# Tuning a nanobody against a LexA family regulator

The target is a LexA family transcriptional regulator from Enterobacteriaceae.

Target sequence: MKLTDRQQQVLDLLIAFRQEHGFPPTVQELAEMLGCRSHNAAAEHLRALERKGVITRGRGVSRGISVNALNPEYDATELLRALVAGEEDARERAIAYLHDKGITV

Starting nanobody, numbered sequentially along its chain: QVQLQESGGGLVQAGGSLRLSCAVSGITLADIILYWYRQAPGKQRELVAIIASGYRQYYADSAKGRFTISRDNTKNTVYLQMDNLKPEDTAVYYCNAGESEDNYWGQGTQVTVSS

Computed backbone of the complex, before any changes:
Amino acid sequence: MKLTDRQQQVLDLLIAFRQEHGFPPTVQELAEMLGCRSHNAAAEHLRALERKGVITRGRGVSRGISVNALNPEYDATELLRALVAGEEDARERAIAYLHDKGITV
Amino acid sequence: QVQLQESGGGLVQAGGSLRLSCAVSGITLADIILYWYRQAPGKQRELVAIIASGYRQYYADSAKGRFTISRDNTKNTVYLQMDNLKPEDTAVYYCNAGESEDNYWGQGTQVTVSS
């Protein structure tokens, strides 16, 4: 699913902030940088990005925004979750992932 | 009614400098986030720099150390100072302004860097 221009711009800011500081912004900092009038406006941008699978938010963590494309373990962690959950195609996806990394099972 | 107009592009030799301007009308700069993007022929548009509300500045890796984004609120204008230009910087440069849910683009200004 493709991002809208606005969603891409919020994502670009998250990536740039992370690259500059080594950690993600808080939701309050994001709201301030975007010029949002409220914390809720920034949170709605984050919910939209999370629904599209481009970020993950840590529960109860003030700096818990993670950009999935910047997390080298994200795809492997999601595959492990899918396998544990018993999703029908999880084994085939895991085999494809390992094959792409040069690992034959 | 929000309009953005880029200017200051042109032809420059590698190692040279240019200063791009983005004149903004219809909205006050202090309340918005502004982006510079660029797009080379056959490539996807890529981020260059951000100046956030509250004057925080961020740069893409390709721009760090060479480009400086700034704003002049009295002129309602954002600038991109580009130093030590490389042929790889050749692109159309676009400014973008974000306000809540709204998204505004300029028409672009061509930057061409010859070797």

All structures and binding outcomes here are computed predictions, not measurements.

Round 1 makes the mutation Ile33Leu in the nanobody's CDR1, and predicted affinity decreases. The isoleucine rests against target Leu13 and Leu34, whereas the leucine keeps only Leu34. The lost contact need not be the cause. The two side chains are equally large and similarly greasy, but isoleucine branches right next to the backbone, and that shape may fit this spot better. The starting design remains the running best.

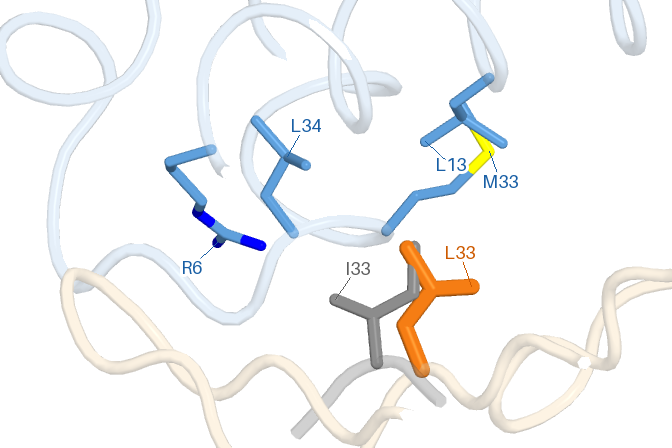
Ile33Leu, with the old side chain in gray, the new one in orange, and target Arg6, Leu13, Met33 and Leu34 in blue. Throughout, dashed lines are the polar contacts of just the one model drawn; the description keeps to bonds found in a majority of the models.

Round 2 tries Tyr35Gly, also in CDR1, which gives a far poorer predicted binder. The tyrosine lies against target Gln9 and hydrogen bonds to its backbone. With glycine, the nanobody cannot be placed reliably on the target. Removing the whole side chain takes away both the ring and its hydroxyl, probably leaving a hole in the interface.

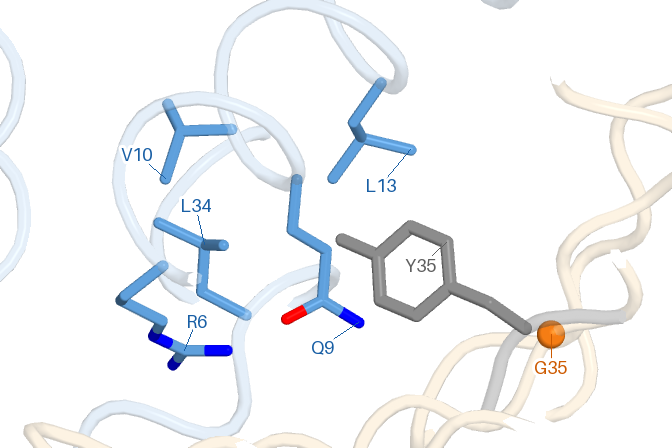
Tyr35Gly beside target Arg6, Gln9, Val10, Leu13 and Leu34.

In round 3, the CDR2 pair Arg56Asn/Tyr58Lys is predicted to be strongly deleterious. Binder Arg56 only grazes target Met33, but Tyr58 spreads across target Leu13, Ala16, Phe17, Glu20, His21 and Met33, and hydrogen bonds to His21. The variant has no trustworthy bound structure to inspect. Losing the aromatic ring is the likelier culprit, although this round cannot separate the two mutations.

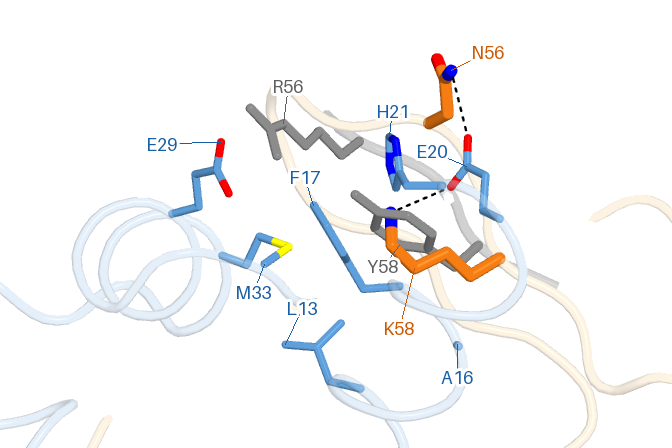
Arg56Asn/Tyr58Lys with target residues including Leu13, Phe17, Glu20, His21 and Met33.

Round 4 introduces Ser53Val in CDR2, and predicted affinity increases. The serine's backbone hydrogen bonds to the backbone of target Met33, near the end of a helix. Valine preserves that bond and also nestles against target Met33 and Gly35. A backbone bond needs no polar side chain, so the likely gain is extra nonpolar contact at little cost. This design becomes the running best.

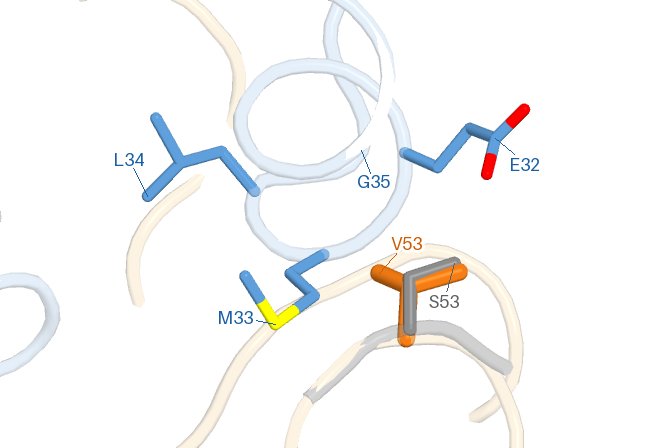
Ser53Val next to target Glu32, Met33, Leu34 and Gly35.

Round 5 applies Arg56Asn/Tyr58Lys to the design that now carries Val53, and predicted affinity falls steeply. This time there are contacts to read. Binder Asn56 just brushes target Met33. Lys58 still reaches target Ala16, Phe17 and Glu20, and forms a salt bridge with Glu20, but it gives up Leu13, Met33 and His21, hydrogen bond included. A charge pair on a thin, flexible side chain appears to be a poor trade for a broad ring.

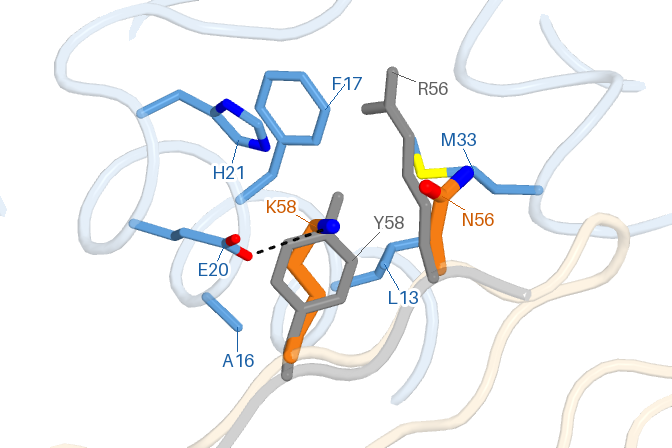
Arg56Asn/Tyr58Lys among target Leu13, Ala16, Phe17, Glu20, His21 and Met33.

Round 6 tests Tyr58Thr alone, and the result is a much poorer predicted binder. Of the target patch that tyrosine covers, the short threonine reaches only Ala16. Binder Arg56 now leans on target Phe17, without making up the difference. This single mutation shows that Tyr58 matters in its own right, probably because it spans the helix face and places a hydroxyl at target His21.

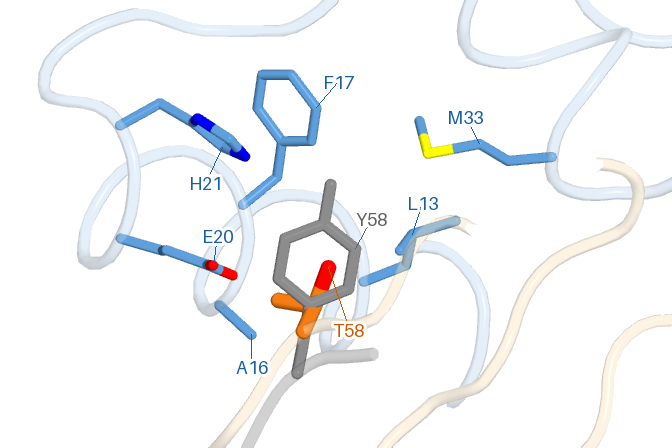
Tyr58Thr facing target Leu13, Ala16, Phe17, Glu20, His21 and Met33.

Round 7 moves to CDR3 with Asp102Thr, which is predicted to be neutral. The aspartate makes only glancing contact with target Arg6, and the threonine has no consistent partner. An acid near an arginine can look useful, but this one seems to contribute little. The running best keeps Asp102.

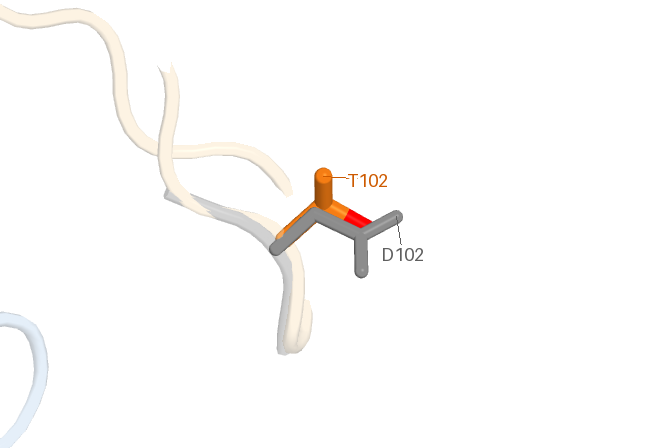
Asp102Thr, with no target residue near enough to be drawn.

In round 8, Asn103Val in CDR3 yields a better predicted binder. The asparagine hydrogen bonds to target Gln9, while the valine sits against target Asp5, Arg6 and Gln9. Binder Tyr37 loses its contact with Gln9, but the backbone of binder Ala97 gains a hydrogen bond to it. Even polar side chains have carbon stems, and valine plausibly covers these while Gln9 finds another polar partner. Val103 joins Val53 in the running best.

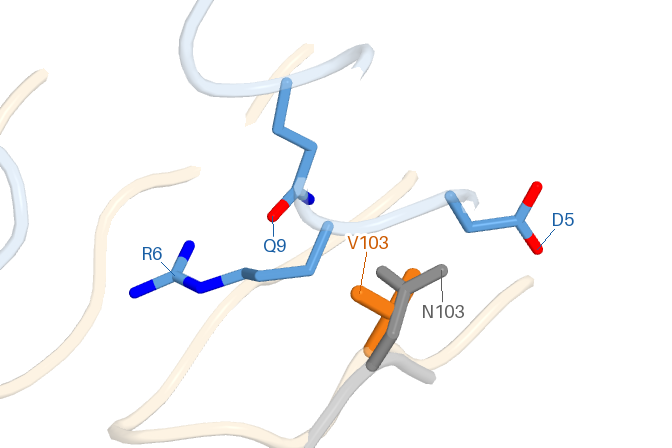
Asn103Val alongside target Asp5, Arg6 and Gln9.

Round 9 shortens a CDR3 side chain with Glu101Asp, and predicted affinity is essentially unchanged. The glutamate skims target Arg6 and His45, whereas the aspartate hydrogen bonds to His45. The new bond brings no clear benefit, perhaps because polar groups at the rim of an interface bond about as well to water. The mutation is not kept.

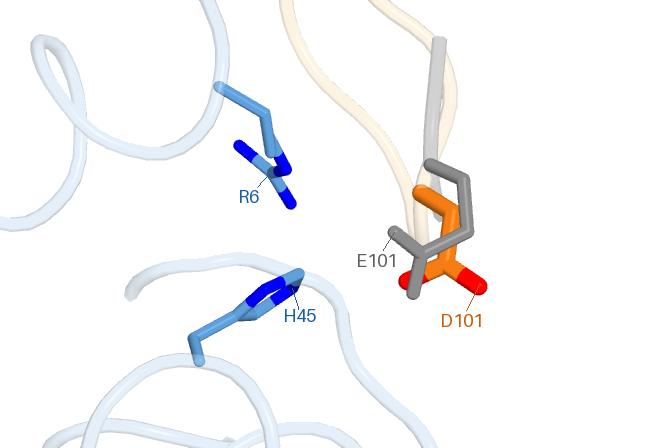
Glu101Asp near target Arg6 and His45.

Round 10 combines CDR2 and CDR3 changes in Val53Asn/Gly98Phe, and predicted affinity decreases sharply. Binder Asn53 still touches target Met33 but loses the backbone bond to it and the contact with Gly35. Phe98 presses against target Arg6, Gln9, Val10 and Leu34. Around it, the backbones of binder Ala97 and Ser100 lose their bonds to target Gln9 and Arg6, respectively. A new backbone bond from binder Glu101 to target Arg6 and a salt bridge from binder Arg45 to target Asp5 do not compensate. The ring may be displacing CDR3, but either mutation could be responsible.

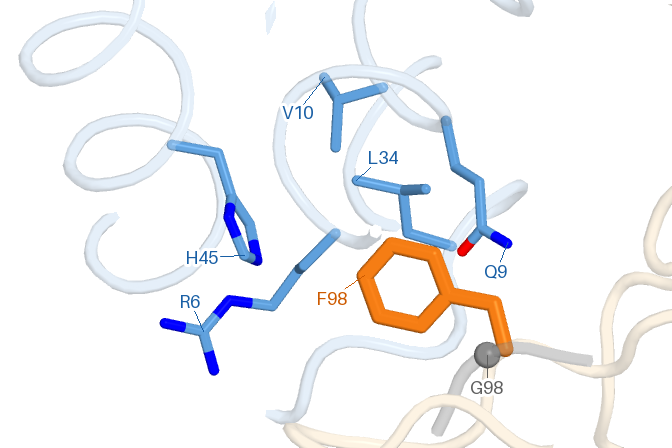
Gly98Phe with target Arg6, Gln9, Val10, Leu34 and His45.

Round 11 alters neighbors in CDR2 with Ala52Met/Val53Gly, a pair predicted to be highly deleterious. Met52 contacts target Met33 as alanine does, but Gly53 no longer holds on to the target, and binder Tyr58 slips off target Leu13 and Met33. Binder Ile33, Arg45 and Leu47 pick up contacts with target Met33, Asp5 and Asp12, respectively, suggesting that the nanobody has shifted. Added bulk at 52 and added flexibility at 53 could each unseat the loop.

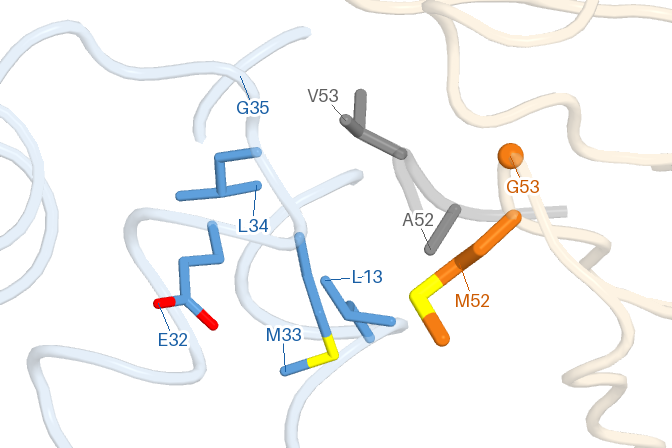
Ala52Met/Val53Gly by target Leu13 and Glu32 through Gly35.

Round 12 makes the single mutation Ala52Leu, producing a far poorer predicted binder. Leucine still meets target Met33, and binder Leu47 gains a contact with target Asp12. However, binder Val53 loses its backbone bond to target Met33 and its packing against Met33 and Gly35. The larger side chain seems to act as a wedge, holding its neighbor off the target, which would also fit the methionine result in round 11.

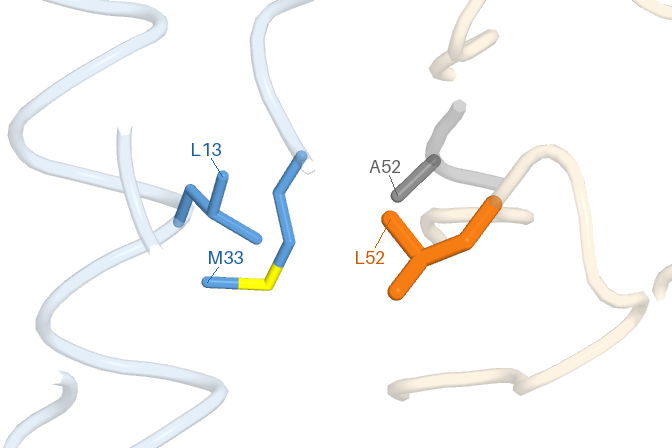
Ala52Leu beside target Leu13 and Met33.

In round 13, the CDR3 pair Glu99Lys/Ser100Tyr is predicted to be beneficial. Tyr100 retains the serine's backbone bond to target Arg6, adds a backbone-to-backbone bond with target Gly35, and lies against Cys36 and Arg37 in the same target loop. Lys99, like the glutamate before it, touches the target only lightly. Elsewhere, binder Glu101 gains a hydrogen bond to target His45, and binder Val53 loses contact with target Gly35. The new grip on the loop is a plausible explanation, though neither mutation is tested alone. Both enter the running best.

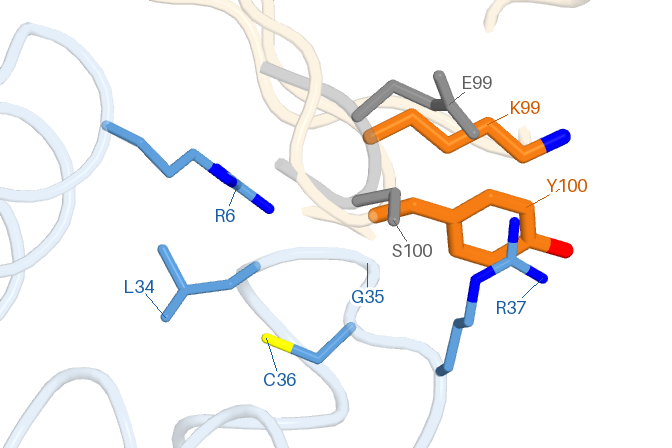
Glu99Lys/Ser100Tyr with target Arg6 and Leu34 through Arg37.

Round 14 returns to CDR2 with Arg56Val, and predicted affinity holds about level. The arginine hardly reaches target Phe17 and His21, and the valine makes no lasting contact. This tolerance supports the idea that the damage in rounds 3 and 5 comes mainly from replacing binder Tyr58. The running best is unchanged.

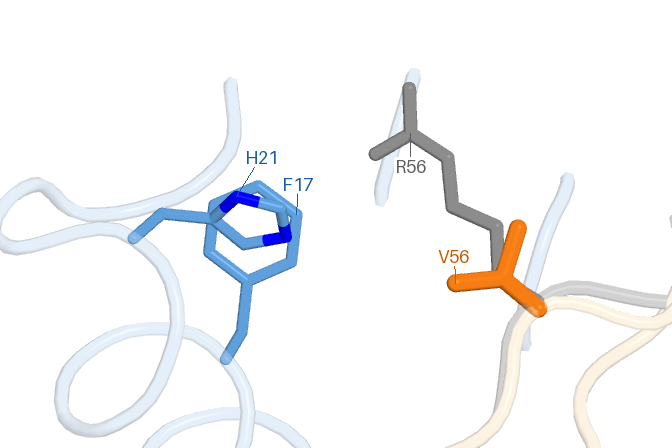
Arg56Val near target Phe17 and His21.

Round 15 places Gly98Glu in CDR3, with a large decrease in predicted affinity. The glycine sits just within reach of target Arg6, Gln9 and Leu34. No dependable binding arrangement emerges for the variant, so its contacts cannot explain the result. Although target Arg6 offers an opposite charge, there may be too little room for glutamate, or too much nonpolar surface around it.

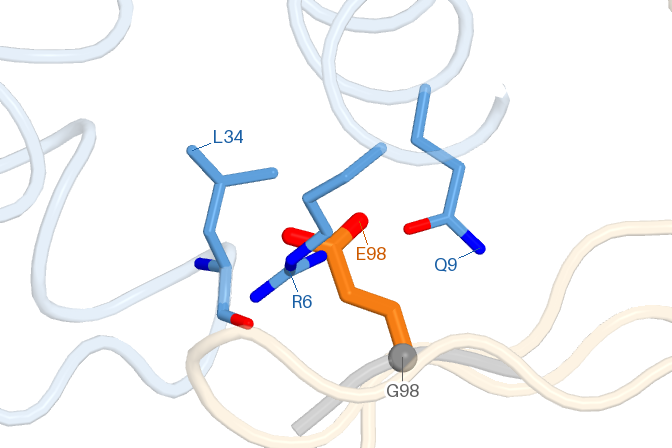
The Gly98Glu variant laid onto the earlier design's pose, with target Arg6, Gln9 and Leu34.

In round 16, Asn96Pro in CDR3 gives a poorer predicted binder. Proline cannot reproduce the asparagine's hydrogen bond to target Gln9, and the bond from binder Ala97 to Gln9 goes too. Further along, binder Tyr100 loses its bond to target Gly35 and its contact with Cys36. In return, binder Val53 regains target Gly35, and the backbone of binder Gly98 bonds to target Arg6. Proline's rigid backbone probably reshapes the loop beyond its own position.

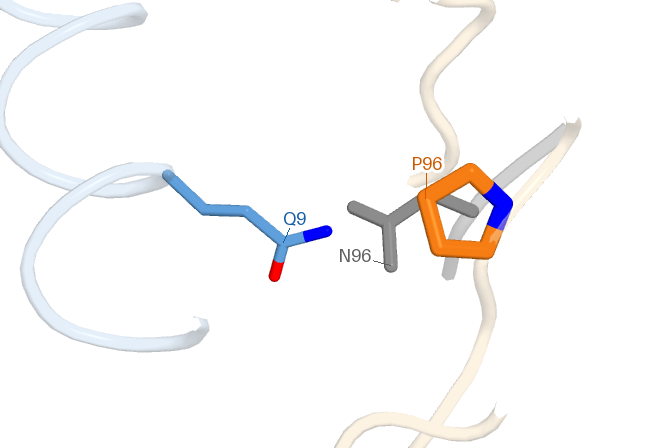
Asn96Pro next to target Gln9.

Round 17 tries Gly98Trp/Tyr100Asp in CDR3, which is predicted to be severely deleterious. Trp98 covers target Arg6, Gln9, Val10, Leu34 and His45. Asp100 forms a salt bridge with target Arg37 but lacks the tyrosine's backbone bonds and its contact with Cys36. Binder Ala97 loses its bond to target Gln9, and binder Val103 comes away from target Asp5 and Arg6, while the nanobody's framework residues Tyr37, Arg45 and Leu47 gain contacts. The blame cannot be divided, but as in round 10, a big ring at 98 comes with the loss of existing CDR3 bonds.

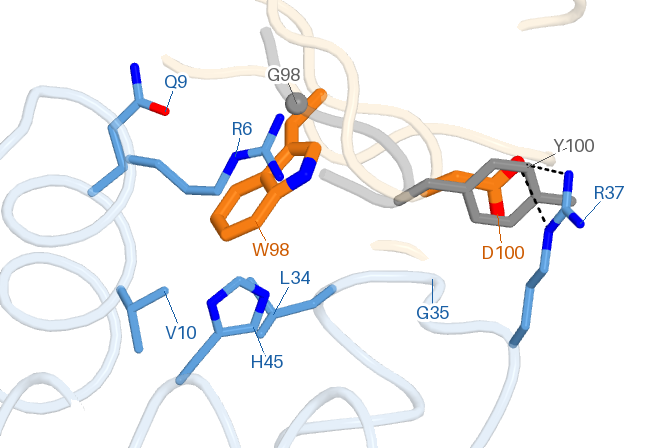
Gly98Trp/Tyr100Asp with target residues including Arg6, Gln9, Leu34, Arg37 and His45.

Round 18 makes Ile33Val in CDR1, and the variant is an about equally good predicted binder, so Ile33 stays. Valine keeps target Leu34 and loses Leu13, while binder Val53 gains a contact with target Glu32. Leucine loses the same Leu13 contact in round 1 and fares worse, so that loss alone does not explain the outcomes. Valine shares isoleucine's branch next to the backbone, which may be what this position prefers.

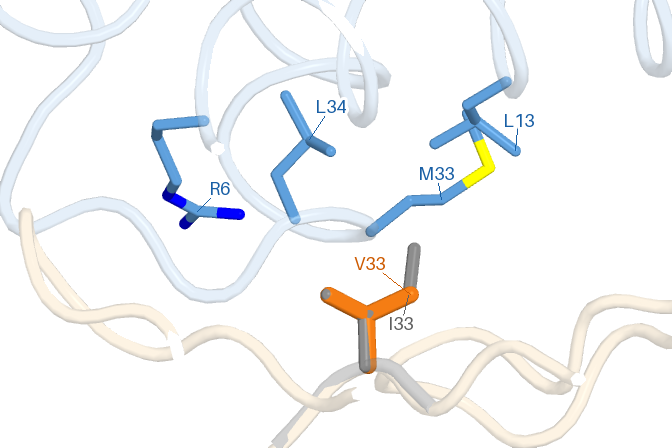
Ile33Val with target Arg6, Leu13, Met33 and Leu34.

The best design overall comes from round 13. It carries Ser53Val/Glu99Lys/Ser100Tyr/Asn103Val and is a far better predicted binder than the starting nanobody.

Final sequence: QVQLQESGGGLVQAGGSLRLSCAVSGITLADIILYWYRQAPGKQRELVAIIAVGYRQYYADSAKGRFTISRDNTKNTVYLQMDNLKPEDTAVYYCNAGKYEDVYWGQGTQVTVSS

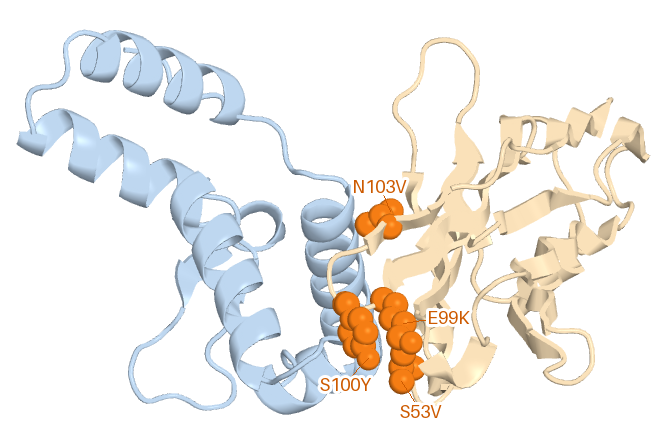
The whole final complex, with the target in pale blue, the nanobody in pale orange, and side chains that differ from the start as orange spheres.

The predictions favor a binder that covers the target's helical face from Asp5 to His21 and also grips the stretch from Met33 to Arg37. Tyrosines at binder positions 35 and 58 anchor it, each supplying a ring and a hydrogen bond. Binder Asn96 and the Ala97 backbone provide polar partners for target Gln9, and the framework's Tyr37 and Trp105 bond to target Asp12 and Asp5. Binder Ile50 covers target Leu13.

Around those anchors, the favored side chains are compact, branched and nonpolar: isoleucine or valine at binder position 33, and valine at 53 and 103. Tyrosine at 100, introduced together with lysine at 99, extends the interface onto the target's loop. Binder positions 56, 101 and 102 each tolerate the single mutation tried there.

The predictions argue against replacing the anchoring tyrosines, putting proline at binder position 96, or enlarging binder Ala52 or Gly98, since every variant with more bulk at either small residue fares far worse. On this target, new salt bridges and large added rings do not rescue predicted affinity when the existing packing and backbone hydrogen bonds give way.